Side-chain variants of a minibinder against an ASCH domain protein

The site on this ASCH domain-containing protein, from the Terrabacteria group, posed a mixed chemical problem. Several arginines and lysines lay near a polar loop and a nonpolar patch of methionine, tryptophan and proline, so one small binder had to accommodate charges, hydrogen-bonding groups and greasy surface together. All structures and binding effects described here were computed, not measured.

Target sequence: MRFTMEYWPGIADGSVTVAFRRWKRPTVVAGRTYRTGGGRVEVLDVSATNPDRISRRDVSRTGHPSADDIREQLRGEPDWPVYRVEFRYIDEPDPRDVLAHSADLSAADREEIDRRLARFDSVSKYGPWTRETLHLIARYPETRAPDLAAMVGRETRPFKLDVRKLKDLGLTLSFNPGYRLSPRGAAYLEVPYQPGASKPPGPKPAGSEPAGSDRN

Starting binder, a helical design of 69 residues: MTLKEKAKLTKAFLKFSYDNYNDDIIDEYLEAVMEDEDLTDKQIVFSFKVIMKTEQGRKFFKNFLKSLK

The predicted pose of the binder on its target:
Amino acid sequence: MRFTMEYWPGIADGSVTVAFRRWKRPTVVAGRTYRTGGGRVEVLDVSATNPDRISRRDVSRTGHPSADDIREQLRGEPDWPVYRVEFRYIDEPDPRDVLAHSADLSAADREEIDRRLARFDSVSKYGPWTRETLHLIARYPETRAPDLAAMVGRETRPFKLDVRKLKDLGLTLSFNPGYRLSPRGAAYLEVPYQPGASKPPGPKPAGSEPAGSDRN
Amino acid sequence: MTLKEKAKLTKAFLKFSYDNYNDDIIDEYLEAVMEDEDLTDKQIVFSFKVIMKTEQGRKFFKNFLKSLK
Repeated sequence: MRFTMEYWPGIADGSVTVAFRRWKRPTVVAGRTYRTGGGRVEVLDVSATNPDRISRRDVSRTGHPSADDIREQLRGEPDWPVYRVEFRYIDEPDPRDVLAHSADLSAADREEIDRRLARFDSVSKYGPWTRETLHLIARYPETRAPDLAAMVGRETRPFKLDVRKLKDLGLTLSFNPGYRLSPRGAAYLEVPYQPGASKPPGPKPAGSEPAGSDRN
Repeated sequence: MTLKEKAKLTKAFLKFSYDNYNDDIIDEYLEAVMEDEDLTDKQIVFSFKVIMKTEQGRKFFKNFLKSLK
């Protein structure tokens, strides 16, 4: 479930809690969490609805100025159902970031990572790639994605999407540029964890928040 | 600049940022645009306004402009 950037502040502050989508079938499930550009949300309800009867209360919860604007922005085939999706912002720590810093891997953890990586390798048109990519990131930390992709003969976009899968397992951290192994990724590969350098030095505006504020 | 020209420039900026940096916001937006969701030129240009409200977005745009020389 996707939102254009104009809705991201409202998702993050909790003022946007309803969306309308025209889908052939629902693509989200109540009780599950989803990532958006405004942060993580938990879907609370998904129901088919009549877009001609959108209440004023629901309009105010979408961040749209009117029901007509909602209807104008519906996509998909005209004969597909319209769904009302109710959700809430999750202000708890991202489990992916928590997982990335959990380096004490049990045998069960290693087996699960092995299983997930084997699945990624088996369905890939590029053949096995997961361990090669983890080692590439370990060897060339904070290197631009196009440069890493070129080293393995791949295009940037599919390469970045695949690294996202490794990040979802908590094995990598993203930088500007590039990536590093996370503590979990380093533990999995049985290599020393090398913490990333601080953000590259650059001028900071006067009055920047001190470190220790855990921000979004 | 026309709306169409602004949208074309914004798409180039988003792609430059996607290729050179790892910003979850920009990456997810551009990945979704690439995956069959059509955005209108208005929506694309509006995304530029939102991005430019952030310090990171302004830094990426400054670097994008340098890359055009």

At the start, the end of the binder's first helix and the following loop met target R144, K160 and the stretch from S174 to Y179. Helix 2 turned acidic side chains toward the target's basic residues, and helix 3 rested on target M5 and E6. Each step mutated the running best binder and was compared with it.

Step 1 made V33I/L39I. V33, in helix 2, had grazed target R2, and L39, in the next loop, had grazed target T4 and R75. Predicted affinity rose sharply, and the variant became the running best. Both isoleucines lightly touched target M5, and the binder shifted, bringing its Y18 against target T156 and its D19 against target P146 while losing some helix 2 contacts. The beta-branched side chains may have reseated the binder, though neither was tested alone.

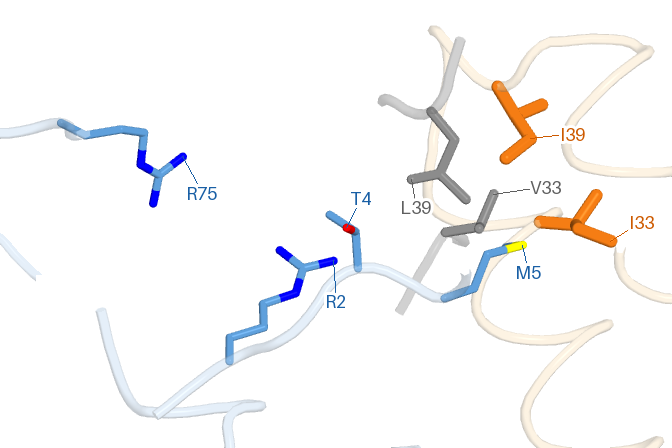
V33I/L39I near target R2, T4, M5 and R75, with old side chains in gray, new ones in orange and target residues in blue. These views use one predicted model apiece and draw its polar contacts as dashes; the text goes by what most predictions agree on, which may be fewer bonds.

Step 2 tried D27S/F60M. D27, in helix 2, had formed a salt bridge with target K160, while F60, in helix 4, had brushed target N176. The variant scored below the running best and was dropped. In a shifted pose, S27 hydrogen-bonded to K160, M60 found no lasting partner, and binder N20 and N22 lost hydrogen bonds to target R144 and K160. New salt bridges elsewhere apparently did not compensate.

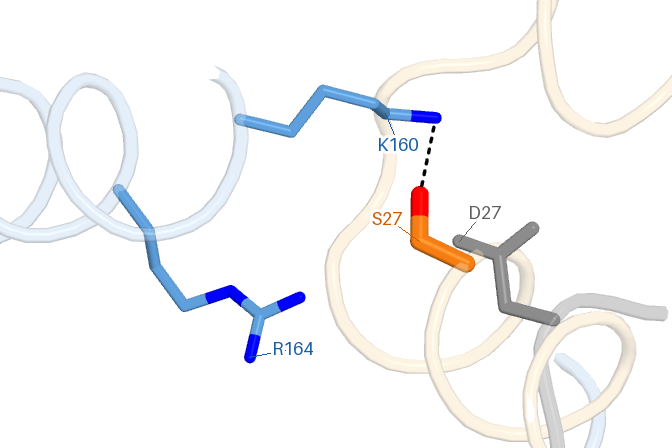
D27S beside target K160 and R164, with the old binder overlaid on the new pose.

Step 3, E31H, replaced a helix 2 glutamate that had paired with target R164. Predicted affinity fell, so E31 stayed. The histidine hydrogen-bonded to target R157 and lay against it and L161 as the binder moved. A mostly neutral ring probably suited this basic surface less than a carboxylate, even though binder D24 and E28 gained salt bridges.

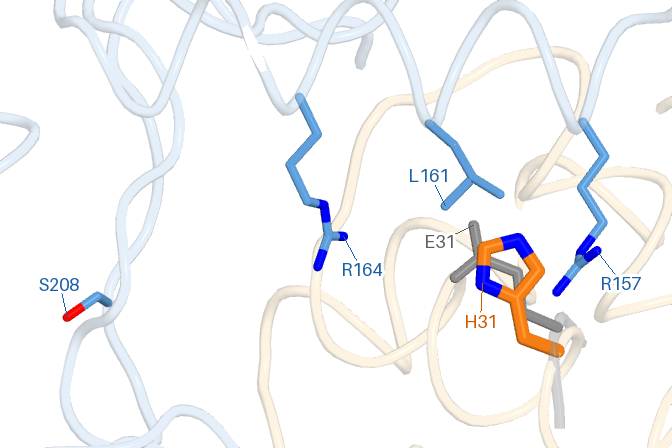
E31H among target R157, L161 and R164.

Step 4 combined D19N/A32R. D19, in helix 1, had rested on target P146, and A32, in helix 2, on target W8. This design was expected to be a weaker binder and was set aside. Both contacts survived, and N19 added a backbone hydrogen bond to target R144, but R32 sat close to target R2. Repulsion between the arginines, loss of the acid, or both could have been responsible.

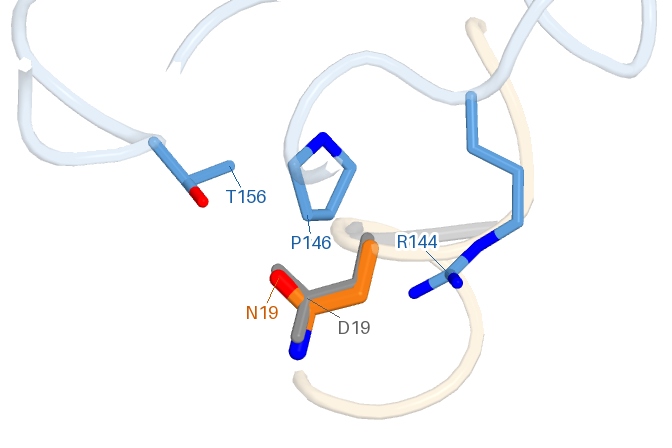
D19N with target R144, P146 and T156.

Step 5 made E28N in helix 2, where the glutamate had lain against target W8. Predicted affinity was higher, and the mutation was carried forward. Asparagine touched the same tryptophan, so the contacts did not explain the gain. A neutral amide may have been easier to shield from water beside the aromatic ring.

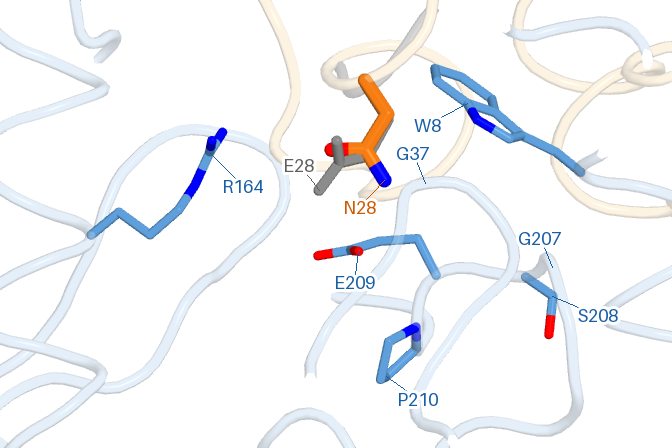
E28N near target W8, G37 and R164.

Step 6 tested I39V/Q43Y. Loop residue I39 had packed against target M5, and Q43, in helix 3, had skimmed target M5 and E6. The pair scored far below the running best and was discarded. V39 lost steady contact, Y43 leaned on target R75, and the displaced binder gave up contacts from its N22 to target Y179 and its N28 to target W8. Either the shorter valine or the bulky tyrosine could have unsettled the fit.

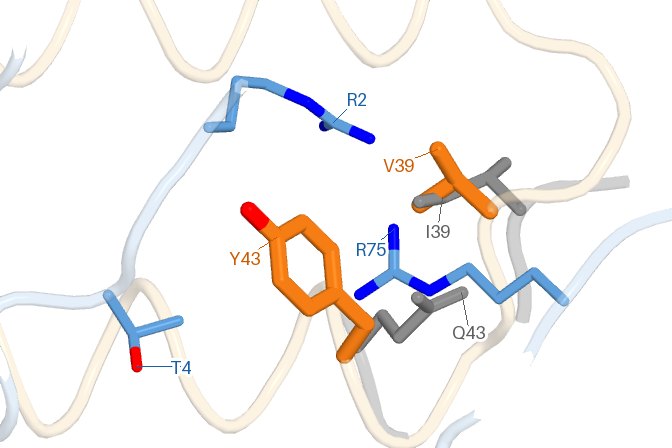
I39V/Q43Y near target R2, T4 and R75, with the old binder superimposed on the new pose.

Step 7, I25V, shortened a helix 2 residue that had no persistent target contact at that stage. Predicted affinity fell steeply, and isoleucine was retained. Valine made no steady contact either, leaving the loss unexplained by the interface.

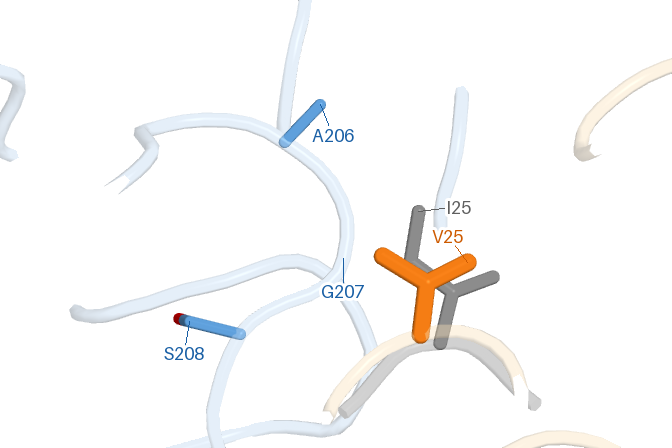
I25V beside target A206, G207 and S208.

Step 8 introduced D24E/L30Y in helix 2. D24 had sat near the like-charged target E209, and L30 had lacked a regular partner. The variant scored above the running best and replaced it. E24 formed a salt bridge with target R96 and packed against target P203, while Y30 only grazed target R157. Binder I33 and F46 also settled onto target M5. Glutamate's extra reach plausibly exchanged repulsion for attraction, but its share could not be separated from the tyrosine's.

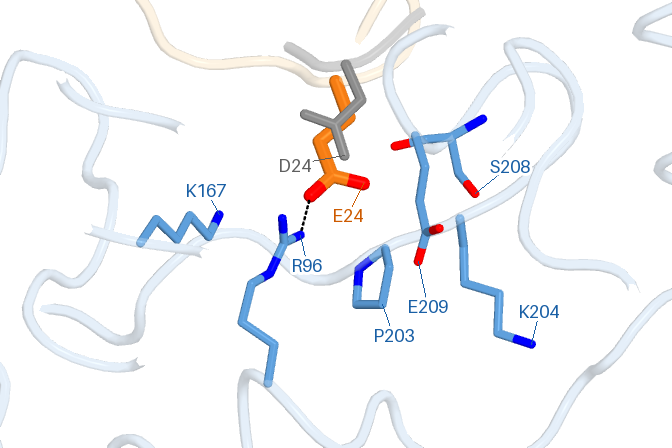
D24E among target R96, K167, P203 and E209.

Step 9 made Y18I/N20D in helix 1. Y18 had lain across target T156, R157 and K160, with a backbone hydrogen bond to K160, and N20 had hydrogen-bonded to target R144. Predicted affinity was much lower, and neither mutation was kept. The variant could not be placed reliably on the target, so loss of the aromatic packing was only a possible cause.

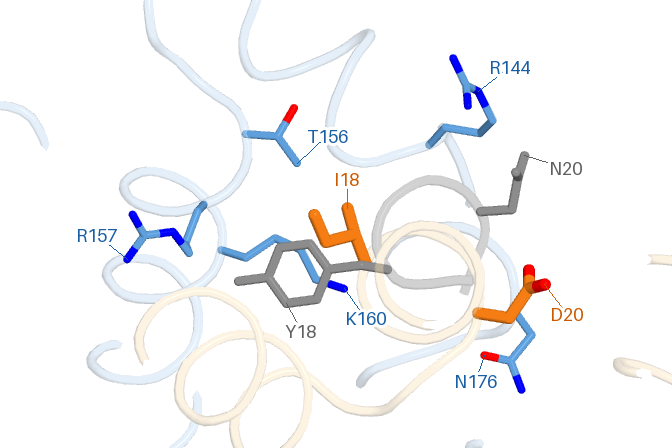
Y18I/N20D overlaid on the earlier design's pose, with target R144, T156, R157 and K160.

Step 10 paired Y18E/E24Q, changing the same tyrosine and the glutamate that had met target R96 and P203. The result was expected to be a far weaker binder and was dropped. E18 kept the backbone hydrogen bond and gained a salt bridge to target R157, but Q24 disengaged, and binder D27 lost its bridge to target K160. The new charge pair seemingly could not replace the lost packing and bridges.

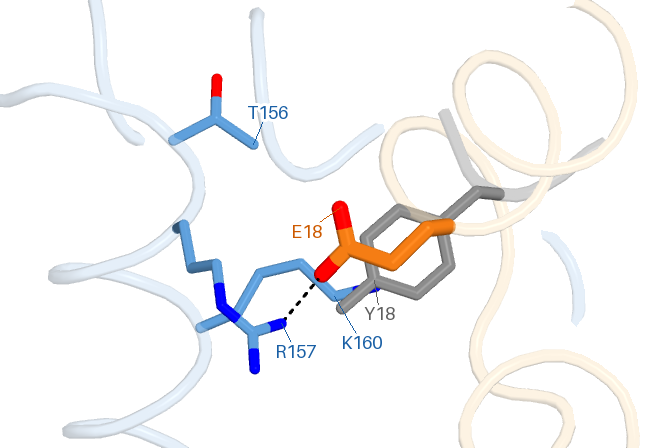
Y18E against target T156, R157 and K160.

Step 11 tried Y18F/I25Q. Y18 had covered target T156, R157 and K160, and I25 by then rested along target K204, P205 and A206. Predicted affinity fell a long way, and the running best stood. No dependable binding arrangement emerged to show whether the missing hydroxyl or the polar residue at position 25 mattered more.

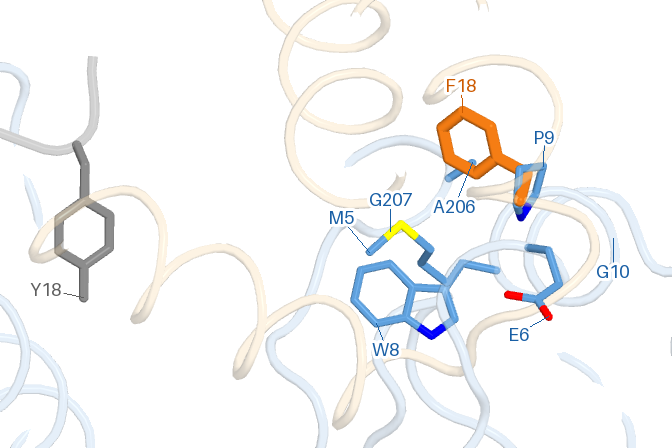
Y18F with the variant placed on the earlier design's pose, showing target M5, E6, W8 and P9.

Step 12 made I25G/N28Y, at residues that had touched target K204 to A206 and target W8, respectively. Predicted affinity was essentially unchanged, and the pair was not adopted. Glycine only skimmed target P205 and A206, whereas Y28 spread over target W8, G37 and R164, and binder E24 gained a bridge to R164. These additions may have offset the loss of the isoleucine.

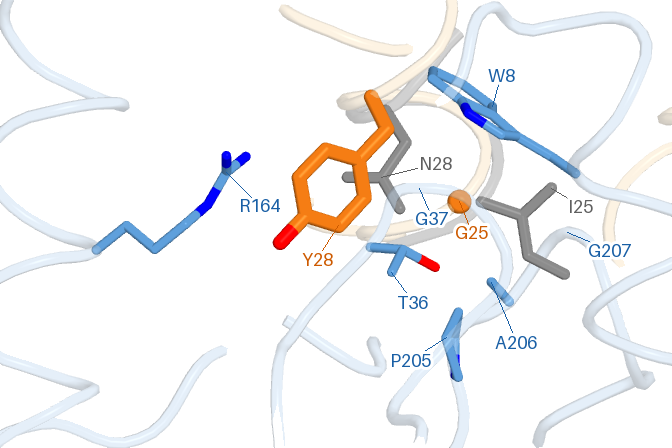
I25G/N28Y with target W8, G37, R164, P205 and A206.

Step 13, D19T, changed the aspartate lying on target P146. The variant scored well below the running best and was rejected. Threonine still touched P146, but the binder moved, separating its Y18 from target T156 and its E31 from target R157 and L161. Aspartate's charge or shape may have helped hold the earlier orientation.

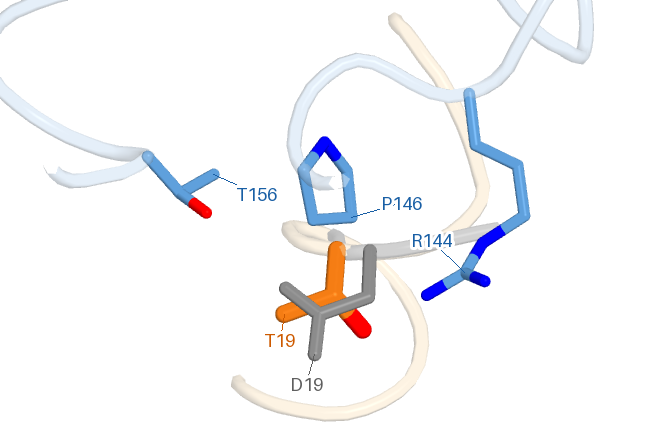
D19T near target R144, P146 and T156.

Step 14 made Q56S in helix 4, where glutamine had just reached target N176. The variant scored level with the running best, which was retained. Serine made no lasting contact, suggesting that this peripheral touch had contributed little.

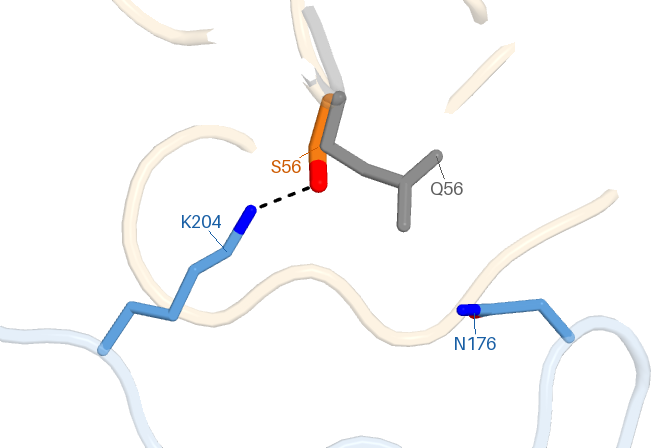
Q56S beside target N176 and K204.

Step 15 tested D19H/N28H, at residues that had rested on target P146 and W8, respectively. Predicted affinity was far lower, and both were discarded. H19 touched target P146 and T156, while H28 left W8 and grazed target R164. In the altered pose, binder F46 came away from target M5 and P9. Either ring could have disturbed the seating.

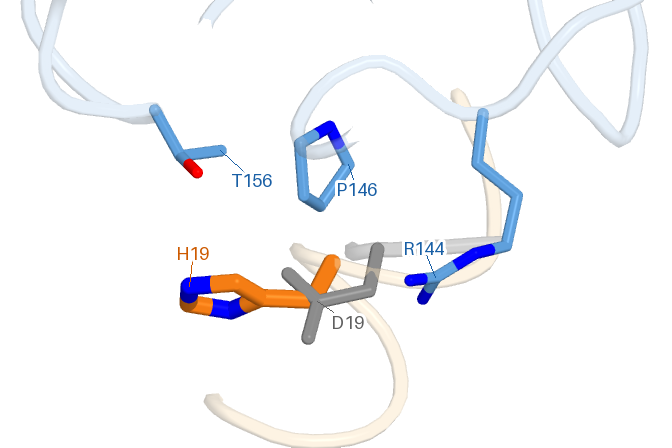
D19H with target R144, P146 and T156.

Step 16 made N22D/E31Q. Loop residue N22 had hydrogen-bonded to target K160, N176, Y179 and the backbone of F175 and G178. E31 had bridged to target R164 and lain against target R157 and L161. Predicted affinity fell heavily, and the pair was not kept. In a shifted pose, D22 paired with target R164 and K167 and hydrogen-bonded to target S174 but lost the earlier network, while Q31 kept only the R157 contact. Aspartate's side chain cannot donate hydrogen bonds as an amide does, which probably mattered, although the charge removed at position 31 could have contributed too.

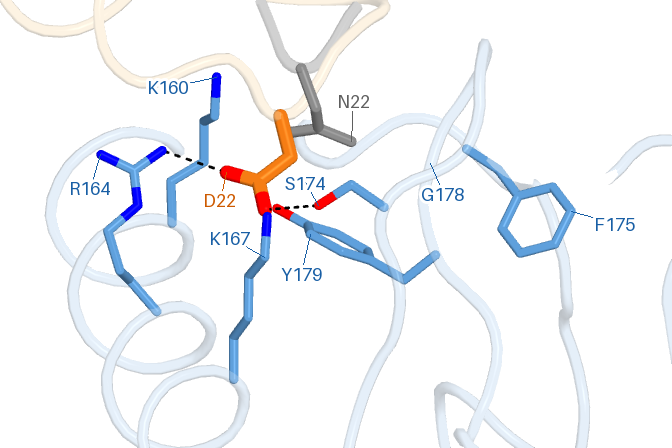
N22D among target K160, R164, K167, S174, F175, G178 and Y179.

The overall best was the design from step 8, carrying D24E/E28N/L30Y/V33I/L39I. It had a confidently modelled interface and was expected to be a much stronger binder than the start.

Final sequence: MTLKEKAKLTKAFLKFSYDNYNDEIIDNYYEAIMEDEDITDKQIVFSFKVIMKTEQGRKFFKNFLKSLK

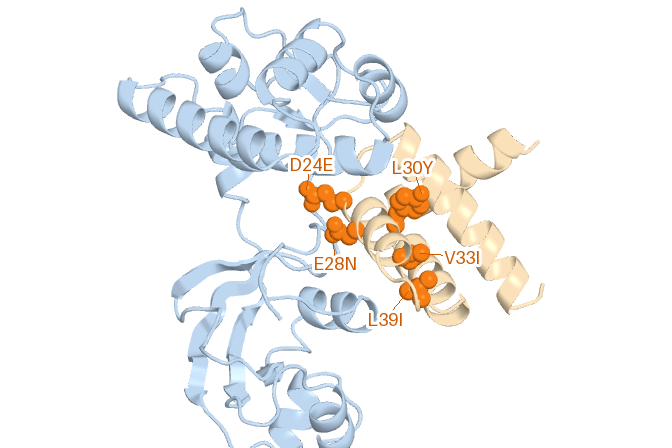
The final complex, with the target in pale blue, the binder in pale orange and side chains that differ from the start as orange spheres.

For this target, the predictions favored a binder with tyrosine at 18 across target T156, R157 and K160, aspartate at 19 against target P146, and asparagines at 20 and 22 hydrogen-bonding to target R144 and the F175 to Y179 stretch. They favored acids at binder positions 24, 27 and 31, facing target R96, K160 and R164. Around target M5, W8 and P9, the preferred design offered a neutral asparagine at 28, alanine at 32, isoleucine at 33 and the unvaried aromatics Y29 and F46, with isoleucine also retained at 25 and 39. Although many mutations were tested only in pairs, the predictions argued against removing those acids, replacing binder Y18 or N22, shortening I25 on its own, or placing a positive charge beside target R2. They also gave little reason to accept a new salt bridge at the cost of established packing and hydrogen bonds.